The target was a C_GCAxxG_C_C family protein from Myxococcota.

Target sequence: MAESSERALTPDEAAYVAAAREKAFVLYEGAKTPHRSCGIALAETFGVPTPAYQALRRGGITGKGSCGAIRAGEQVLGELLGDPSPTGGVTQGLRDAVSWYQQAWHARMFAGQDKPDVVCDSLVRPHGDFMGPARKAFCTNLAADVAALTAEALCRFATVRPEITRLELG

Starting nanobody (VHH) binder, numbered sequentially along the chain: DVQLVESGGGVVQPGGSLRLSCVASGYPFYSSTMGWYRQAPGKEREKVAHIGLWGGTDYADSAKGRFTISRDESKNTVYLQMNSLRPEDTAAYYCRAHDHLLDENYWGQGTLVTVSS

Backbone model:
Amino acid sequence: MAESSERALTPDEAAYVAAAREKAFVLYEGAKTPHRSCGIALAETFGVPTPAYQALRRGGITGKGSCGAIRAGEQVLGELLGDPSPTGGVTQGLRDAVSWYQQAWHARMFAGQDKPDVVCDSLVRPHGDFMGPARKAFCTNLAADVAALTAEALCRFATVRPEITRLELG
Amino acid sequence: DVQLVESGGGVVQPGGSLRLSCVASGYPFYSSTMGWYRQAPGKEREKVAHIGLWGGTDYADSAKGRFTISRDESKNTVYLQMNSLRPEDTAAYYCRAHDHLLDENYWGQGTLVTVSS
Repeated sequence: MAESSERALTPDEAAYVAAAREKAFVLYEGAKTPHRSCGIALAETFGVPTPAYQALRRGGITGKGSCGAIRAGEQVLGELLGDPSPTGGVTQGLRDAVSWYQQAWHARMFAGQDKPDVVCDSLVRPHGDFMGPARKAFCTNLAADVAALTAEALCRFATVRPEITRLELG
Repeated sequence: DVQLVESGGGVVQPGGSLRLSCVASGYPFYSSTMGWYRQAPGKEREKVAHIGLWGGTDYADSAKGRFTISRDESKNTVYLQMNSLRPEDTAAYYCRAHDHLLDENYWGQGTLVTVSS
């Protein structure tokens, strides 16, 4: 893969991305606030309703589906950039954002590896027991990294993006 | 400020092994693709290996089967395990971070690997 430049984000955009990443990290980690699972952490980070994200937990509940954080990023983009009508077409903003988002995580998270395995069980297996601290750390950073990519997609393709609201800690 | 500090270089006989380390600080590690490059005297700098944040790897043909890139997120460190070293692997090895958010490249100072009998 040839290395190519995209436009650099502005400082305000970089701050937005950093805020999204931090919020998703705190939500998933569960040290400062009650734990949210991967898809739910993504939805809550961007202020979208969370119930539809319940089945994304643990790779579609079973571990055999795709990583719920990666899928949740797409769902957040759909919620924010898609046509609200169920009979509407694919908006150009959603088309561009999802295309960019998929290319970005392939390139940045998998070094451009062709057809990376994004099944939950496959991603977590190298990190030991699912209930262990290494797997938890991996998925915490993965959820946060996905939130960062989702936030960047919004900076690049959304006309208006939601504010990343602060968490009440304590 | 961004810093990448390489270590682990040295002199080794053909067939030997070395492990290079690159400790990163002062930047958002989560937005950077990490890799190793090398430059032999009189030659251009070339890619050796890249590693993605979720474990994907990509190697130059000259490194496949002999070199392994890995990372330890808890230590902000990227490694290059080099086995079956050959005299043509003699070069300065550089750690590189490409920050996709700011579209910037950061380089370490380099660590010298010499493979000689």

All structures and binding effects described here were predicted by computation, and none was measured.

## Round 1: positions 30, 53 and 105

Changing tyrosine 30 to tryptophan, leucine 53 to glycine and asparagine 105 to tyrosine was computed to be strongly favorable, and the variant became the parent, the design on which further substitutions were made. The starting binder could not be placed reliably on the target. Now Trp30, in the CDR1 loop, lay against the target's helical residues Val17, Ala18, Arg21 and Ala148. Gly53 in CDR2 grazed target Arg108 and Met109, while Tyr105 in CDR3 found no lasting partner. The broad tryptophan ring plausibly suited its largely nonpolar patch, but the substitutions arrived together, so none could take sole credit.

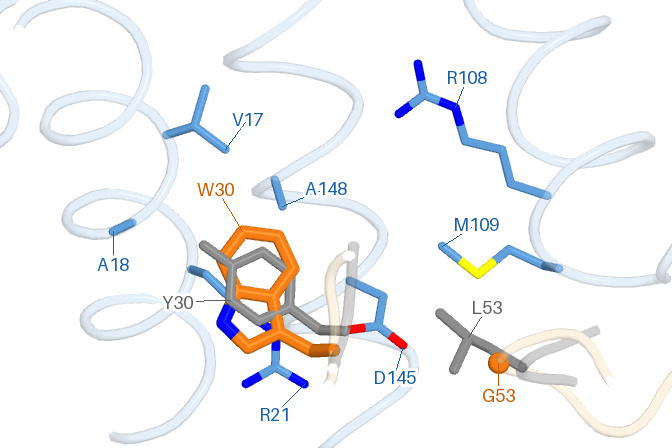
Tyrosine 30 to tryptophan and leucine 53 to glycine, with old side chains gray, new ones orange, and target residues including Val17, Arg21 and Met109 blue. The close-ups each come from a single predicted structure, whose polar contacts are dashed; the text follows the consensus of the predictions, so the two can differ.

## Round 2: position 103

Aspartate 103 to lysine, in CDR3, was computed to be highly favorable and was carried forward. The aspartate had only brushed target Glu6. Lysine lay along target Glu6, Arg7 and Ala8 and formed a salt bridge with Glu6, while binder Leu101 gained contact with target Val17. Pairing opposite charges probably outweighed any repulsion from the target's nearby Arg108 and Arg156.

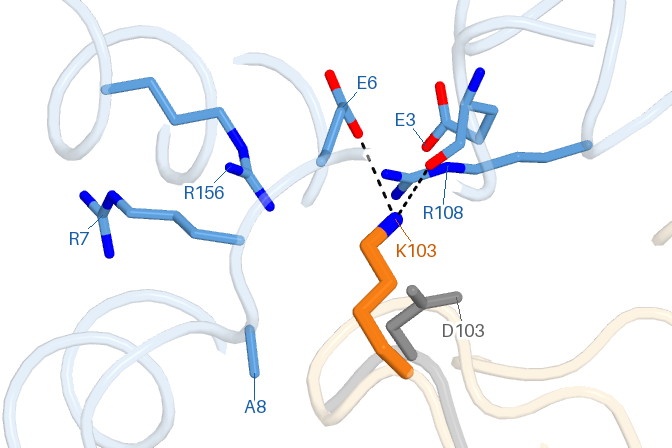
Aspartate 103 to lysine, with target Glu6, Arg7, Ala8, Arg108 and Arg156.

## Round 3: position 54

In CDR2, tryptophan 54 to tyrosine was computed to be strongly unfavorable, so the parent stayed. Tryptophan had filled a mostly hydrophobic pocket among the target's helices. Tyrosine kept the hydrogen bonds to target Met109 and Asp145 and added others to the backbone of Asn141 and Leu142, but lost touch with Ile70, Trp105, Val146 and Leu149. Binder Thr33 also lost its hydrogen bond to the target's Arg108 backbone. Extra polar bonds apparently could not replace the larger ring's nonpolar packing.

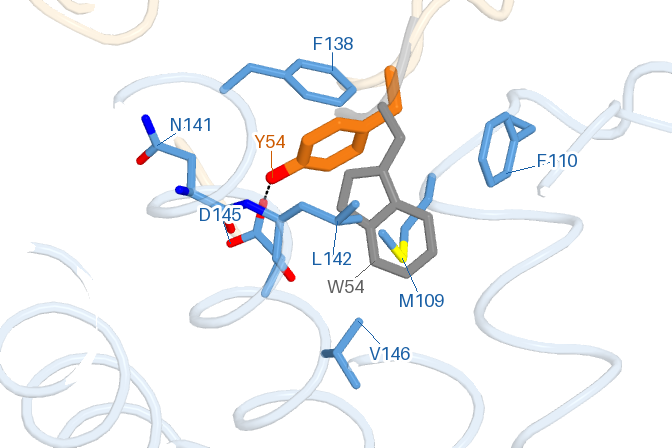
Tryptophan 54 to tyrosine, among target Met109, Phe110, Asn141, Leu142 and Asp145.

## Round 4: position 98

Histidine 98 to tyrosine, in CDR3, was computed to be roughly neutral and was not kept. Histidine had made no consistent contact, and tyrosine only skimmed target Glu3 and Ser4. The bond from binder Thr33 to target Arg108 disappeared, as did the contact between binder Trp54 and target Leu149, suggesting that those losses alone need not be costly.

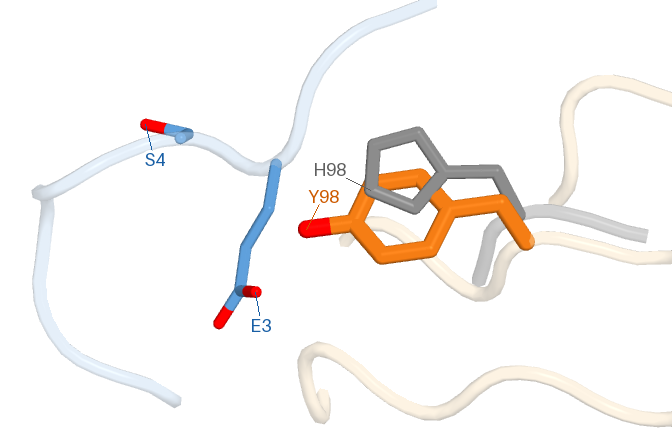
Histidine 98 to tyrosine, beside target Glu3 and Ser4.

## Round 5: position 103

The change from lysine 103 to arginine was computed to be unfavorable, and lysine remained. Arginine still rested against target Glu6, Arg7 and Ala8, but made a hydrogen bond to the Glu6 backbone in place of the salt bridge. Positive charge alone seemed insufficient: lysine's compact amino group may have met the carboxylate more readily than arginine's flat guanidinium.

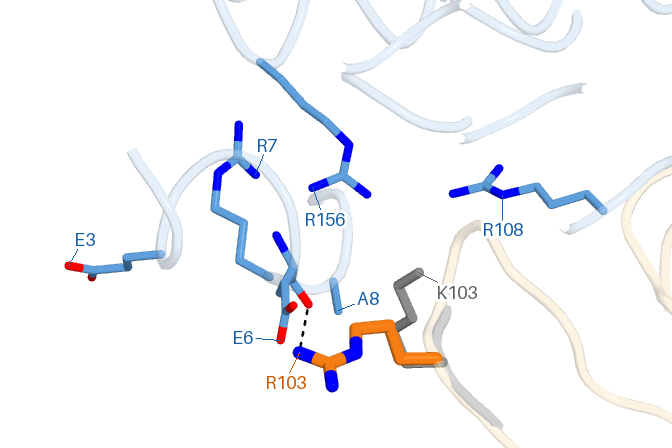
Lysine 103 to arginine, near target Glu6, Arg7 and Ala8.

## Round 6: position 56

Glycine 56 to isoleucine, in CDR2, was computed to be very unfavorable and was discarded. Glycine had formed a backbone hydrogen bond with target Met109. Isoleucine leaned on target Met109 and Phe110 but lacked that bond. Binder Trp54 also lost its backbone bond to Met109 and its packing against target Asp145, and binder Thr33 lost its bond to target Arg108. The branched side chain probably displaced a closely fitted loop.

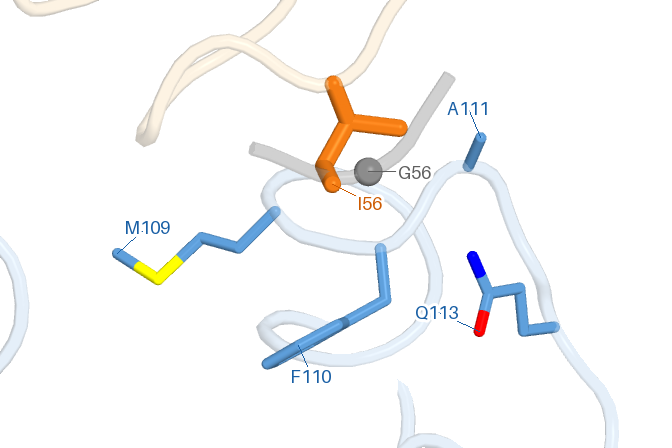
Glycine 56 to isoleucine, with target Met109, Phe110, Ala111 and Gln113.

## Round 7: position 56

At the same site, glycine 56 to lysine was computed to be strongly unfavorable, leaving the parent unchanged. Lysine reached target Ala111, but the backbone bonds from binder positions 54 and 56 to target Met109 vanished again. So did the Thr33 bond and Trp54's contact with target Leu149. Similar damage from such different side chains suggested that the loop needed glycine's small size or backbone freedom.

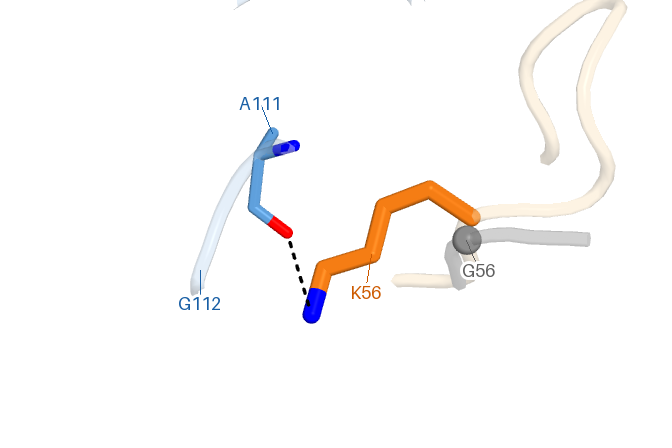
Glycine 56 to lysine, near target Ala111 and Gly112, with the old binder laid onto the new pose.

## Round 8: position 102

Leucine 102 to phenylalanine, in CDR3, was computed to make little difference, and the parent was retained. Leucine had lightly touched target Ala8 and Leu9. Phenylalanine settled against target Ala14, while binder Leu101 lost contact with target Val17. The nonpolar contact gained may simply have offset the one lost.

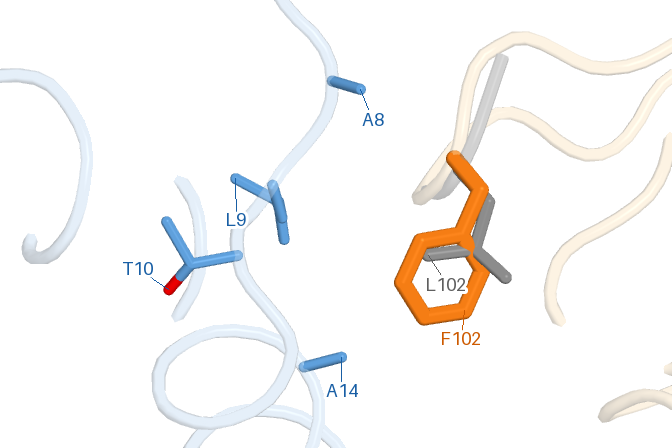
Leucine 102 to phenylalanine, with target Ala8, Leu9, Thr10 and Ala14.

## Round 9: position 100

Changing histidine 100 to leucine, also in CDR3, was computed to be highly unfavorable, so histidine stayed. Both residues sat against target Arg108, and the contacts did not explain the difference. A flat, polar ring may suit an arginine neighbor better than an aliphatic side chain does, but that remained conjecture.

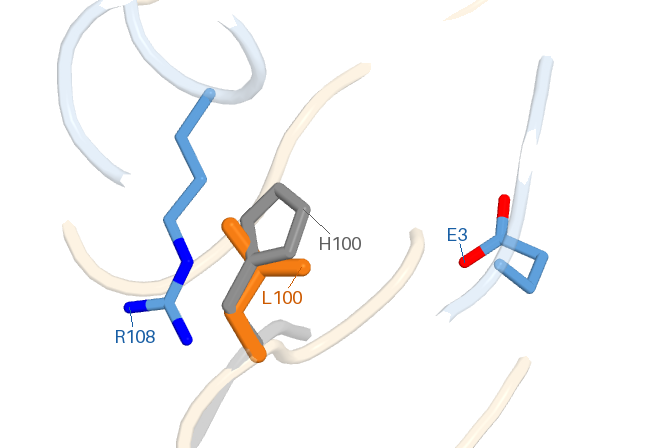
Histidine 100 to leucine, with target Glu3 and Arg108.

## Round 10: position 103

Lysine 103 to glycine was computed to be strongly unfavorable and was dropped. The salt bridge and the packing along target Glu6, Arg7 and Ala8 were gone. Binder Trp30 also lost target Val17 and Ala18, and binder Trp54 lost target Leu149. A new backbone bond from binder Gly53 to target Arg108, and contact between binder Leu101 and target Ala14, did not compensate. The lysine thus appeared to help seat the binder beyond its own patch.

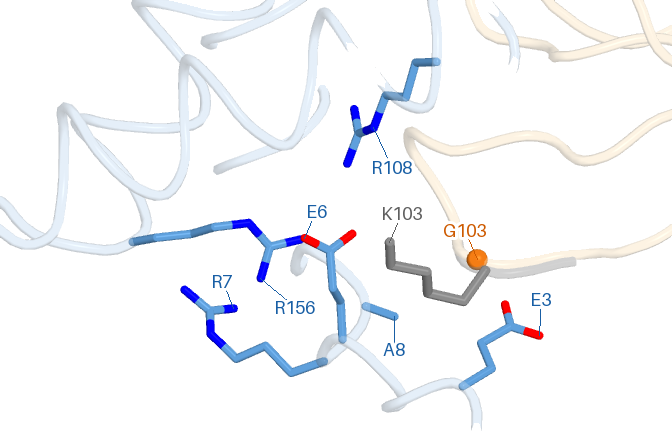
Lysine 103 to glycine, beside target Glu6, Arg7 and Ala8.

## Round 11: position 31

In CDR1, serine 31 to threonine was computed to be favorable, and this variant became the parent. Neither residue contacted the target consistently, so the contacts offered no explanation. Threonine's branched side chain might have steadied the loop carrying binder Trp30.

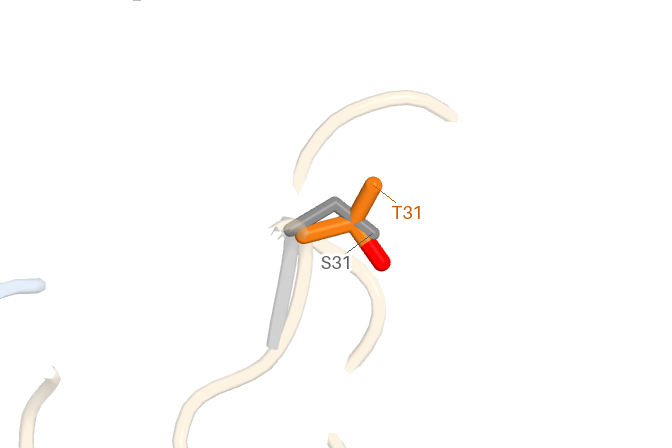
Serine 31 to threonine, with no target residue close enough to be drawn.

## Round 12: positions 30, 52 and 53

Together, tryptophan 30 to arginine, glycine 52 to alanine and glycine 53 to proline were computed to be very unfavorable, and none was kept. The variant had no dependable binding orientation. In the parent, Trp30 had covered the patch around target Val17, Gly52 had skirted target Arg108 through Ala111, and Gly53 had made a backbone hydrogen bond with target Met109. Arginine brought charge to a largely nonpolar site, alanine added bulk, and proline restricted the backbone and removed its amide hydrogen. Any of these could have contributed.

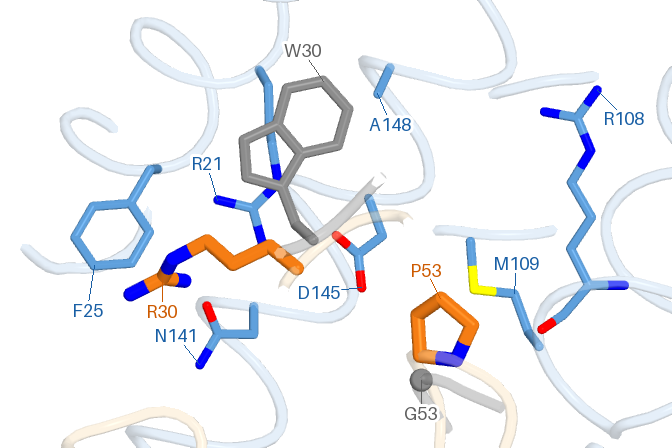
Tryptophan 30 to arginine and glycine 53 to proline, with the variant laid onto the parent's pose near target Arg21, Arg108, Met109 and Ala148.

## Round 13: position 101

Leucine 101 to tryptophan, in CDR3, was computed to be strongly unfavorable, and the parent stood. Tryptophan preserved leucine's backbone bond to target Leu9 and its contacts with Leu9 and Val17, and extended to target Ala14 and Ala18. However, binder Trp30 lost Ala18, and binder Gly53 lost its bond to target Met109. Binder Lys103 no longer lay near the like charge of target Arg108, but any relief was insufficient. The larger ring may have competed with Trp30 for space and shifted the interface.

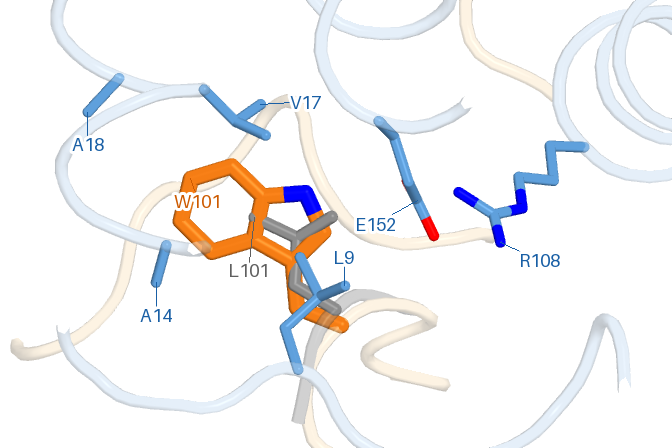
Leucine 101 to tryptophan, among target Leu9, Ala14, Val17 and Ala18.

## Round 14: positions 53, 54 and 103

The combination of glycine 53 to isoleucine, tryptophan 54 to isoleucine and lysine 103 to tyrosine was computed to be highly unfavorable and was set aside. No reliable complex emerged. In the parent, these positions had supplied backbone bonds to target Met109, the pocket-filling ring and the salt bridge to target Glu6. Earlier rounds made the changes at 54 and 103 plausible causes, though their shares could not be separated.

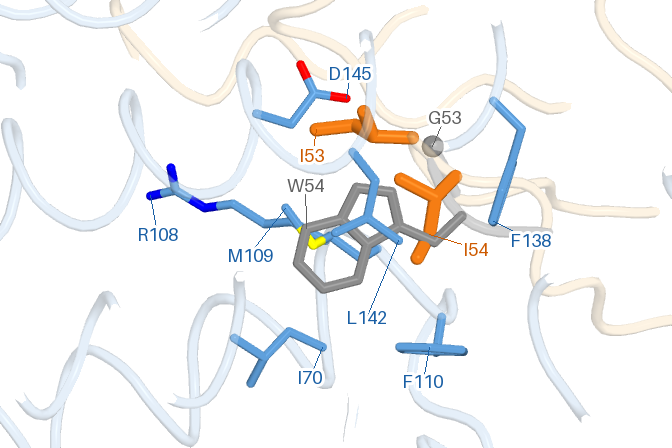
Tryptophan 54 to isoleucine and glycine 53 to isoleucine, with target Ile70, Met109, Phe110 and Leu142.

## Round 15: positions 30, 54 and 103

Tryptophan 30 to tyrosine, tryptophan 54 to phenylalanine and lysine 103 to glycine were jointly computed to be strongly unfavorable, so the parent remained. The binder's placement again became uncertain. Smaller rings may have fitted the target's Val17 patch and hydrophobic pocket less fully, and phenylalanine's side chain could not hydrogen-bond to target Asp145. Since Gly103 had been costly alone, the effect of the aromatic swaps stayed unresolved.

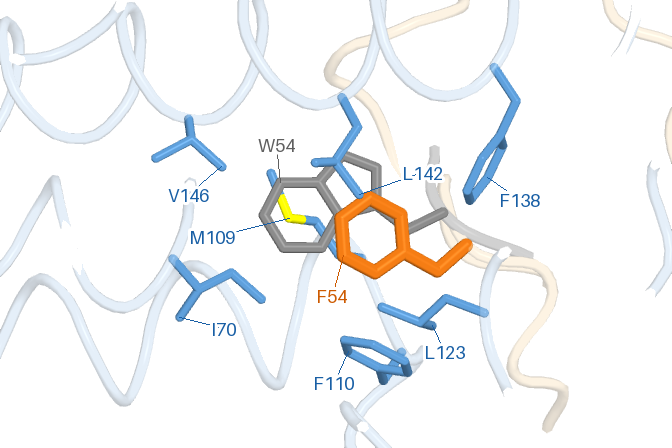
Tryptophan 54 to phenylalanine, among target Ile70, Met109, Phe110, Leu142 and Val146.

## The resulting design

The best design was the parent from round 11, carrying Trp30, Thr31, Gly53, Lys103 and Tyr105. It was computed to be far more favorable than the start, with a confidently predicted interface.

Final sequence: DVQLVESGGGVVQPGGSLRLSCVASGYPFWTSTMGWYRQAPGKEREKVAHIGGWGGTDYADSAKGRFTISRDESKNTVYLQMNSLRPEDTAAYYCRAHDHLLKEYYWGQGTLVTVSS

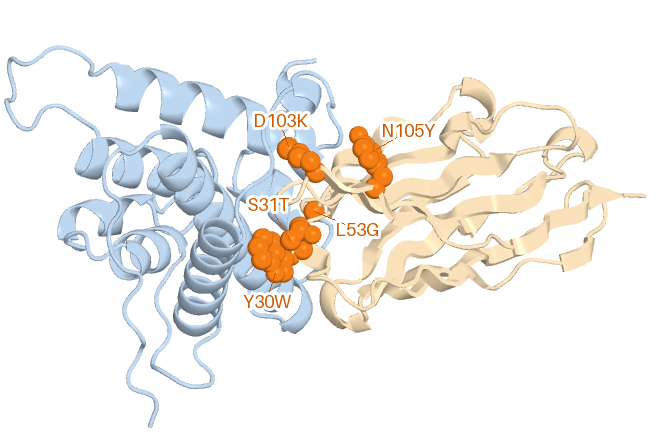
The whole final complex, with the target pale blue, the binder pale orange and side chains that differ from the start as orange spheres.

The predictions favored tryptophan at binder position 54, filling the pocket lined by target Ile70, Trp105, Met109, Phe110, Leu142, Val146 and Leu149 while hydrogen-bonding to Asp145. Around it, they favored a CDR2 backbone close enough to bond with target Met109, with glycine at 56 and probably at 53. Tryptophan at 30 appeared to suit the target's Val17 patch, although positions 30 and 53 were never changed alone.

In CDR3, the preferred residues were lysine at 103 to pair with target Glu6, a moderately sized leucine at 101 against target Leu9 and Val17, and histidine at 100 beside target Arg108. Threonine at 31 seemed to help indirectly. Binder Thr33 and framework Glu73 contacted target Arg108 and Asn141, respectively, but were not varied.

The predictions argued against a smaller ring at 54, added bulk at 56 or 101, leucine at 100, and replacing Lys103, even with arginine. New contacts did not improve predicted binding when they came at the expense of the filled pocket, the backbone bonds to target Met109 or the salt bridge.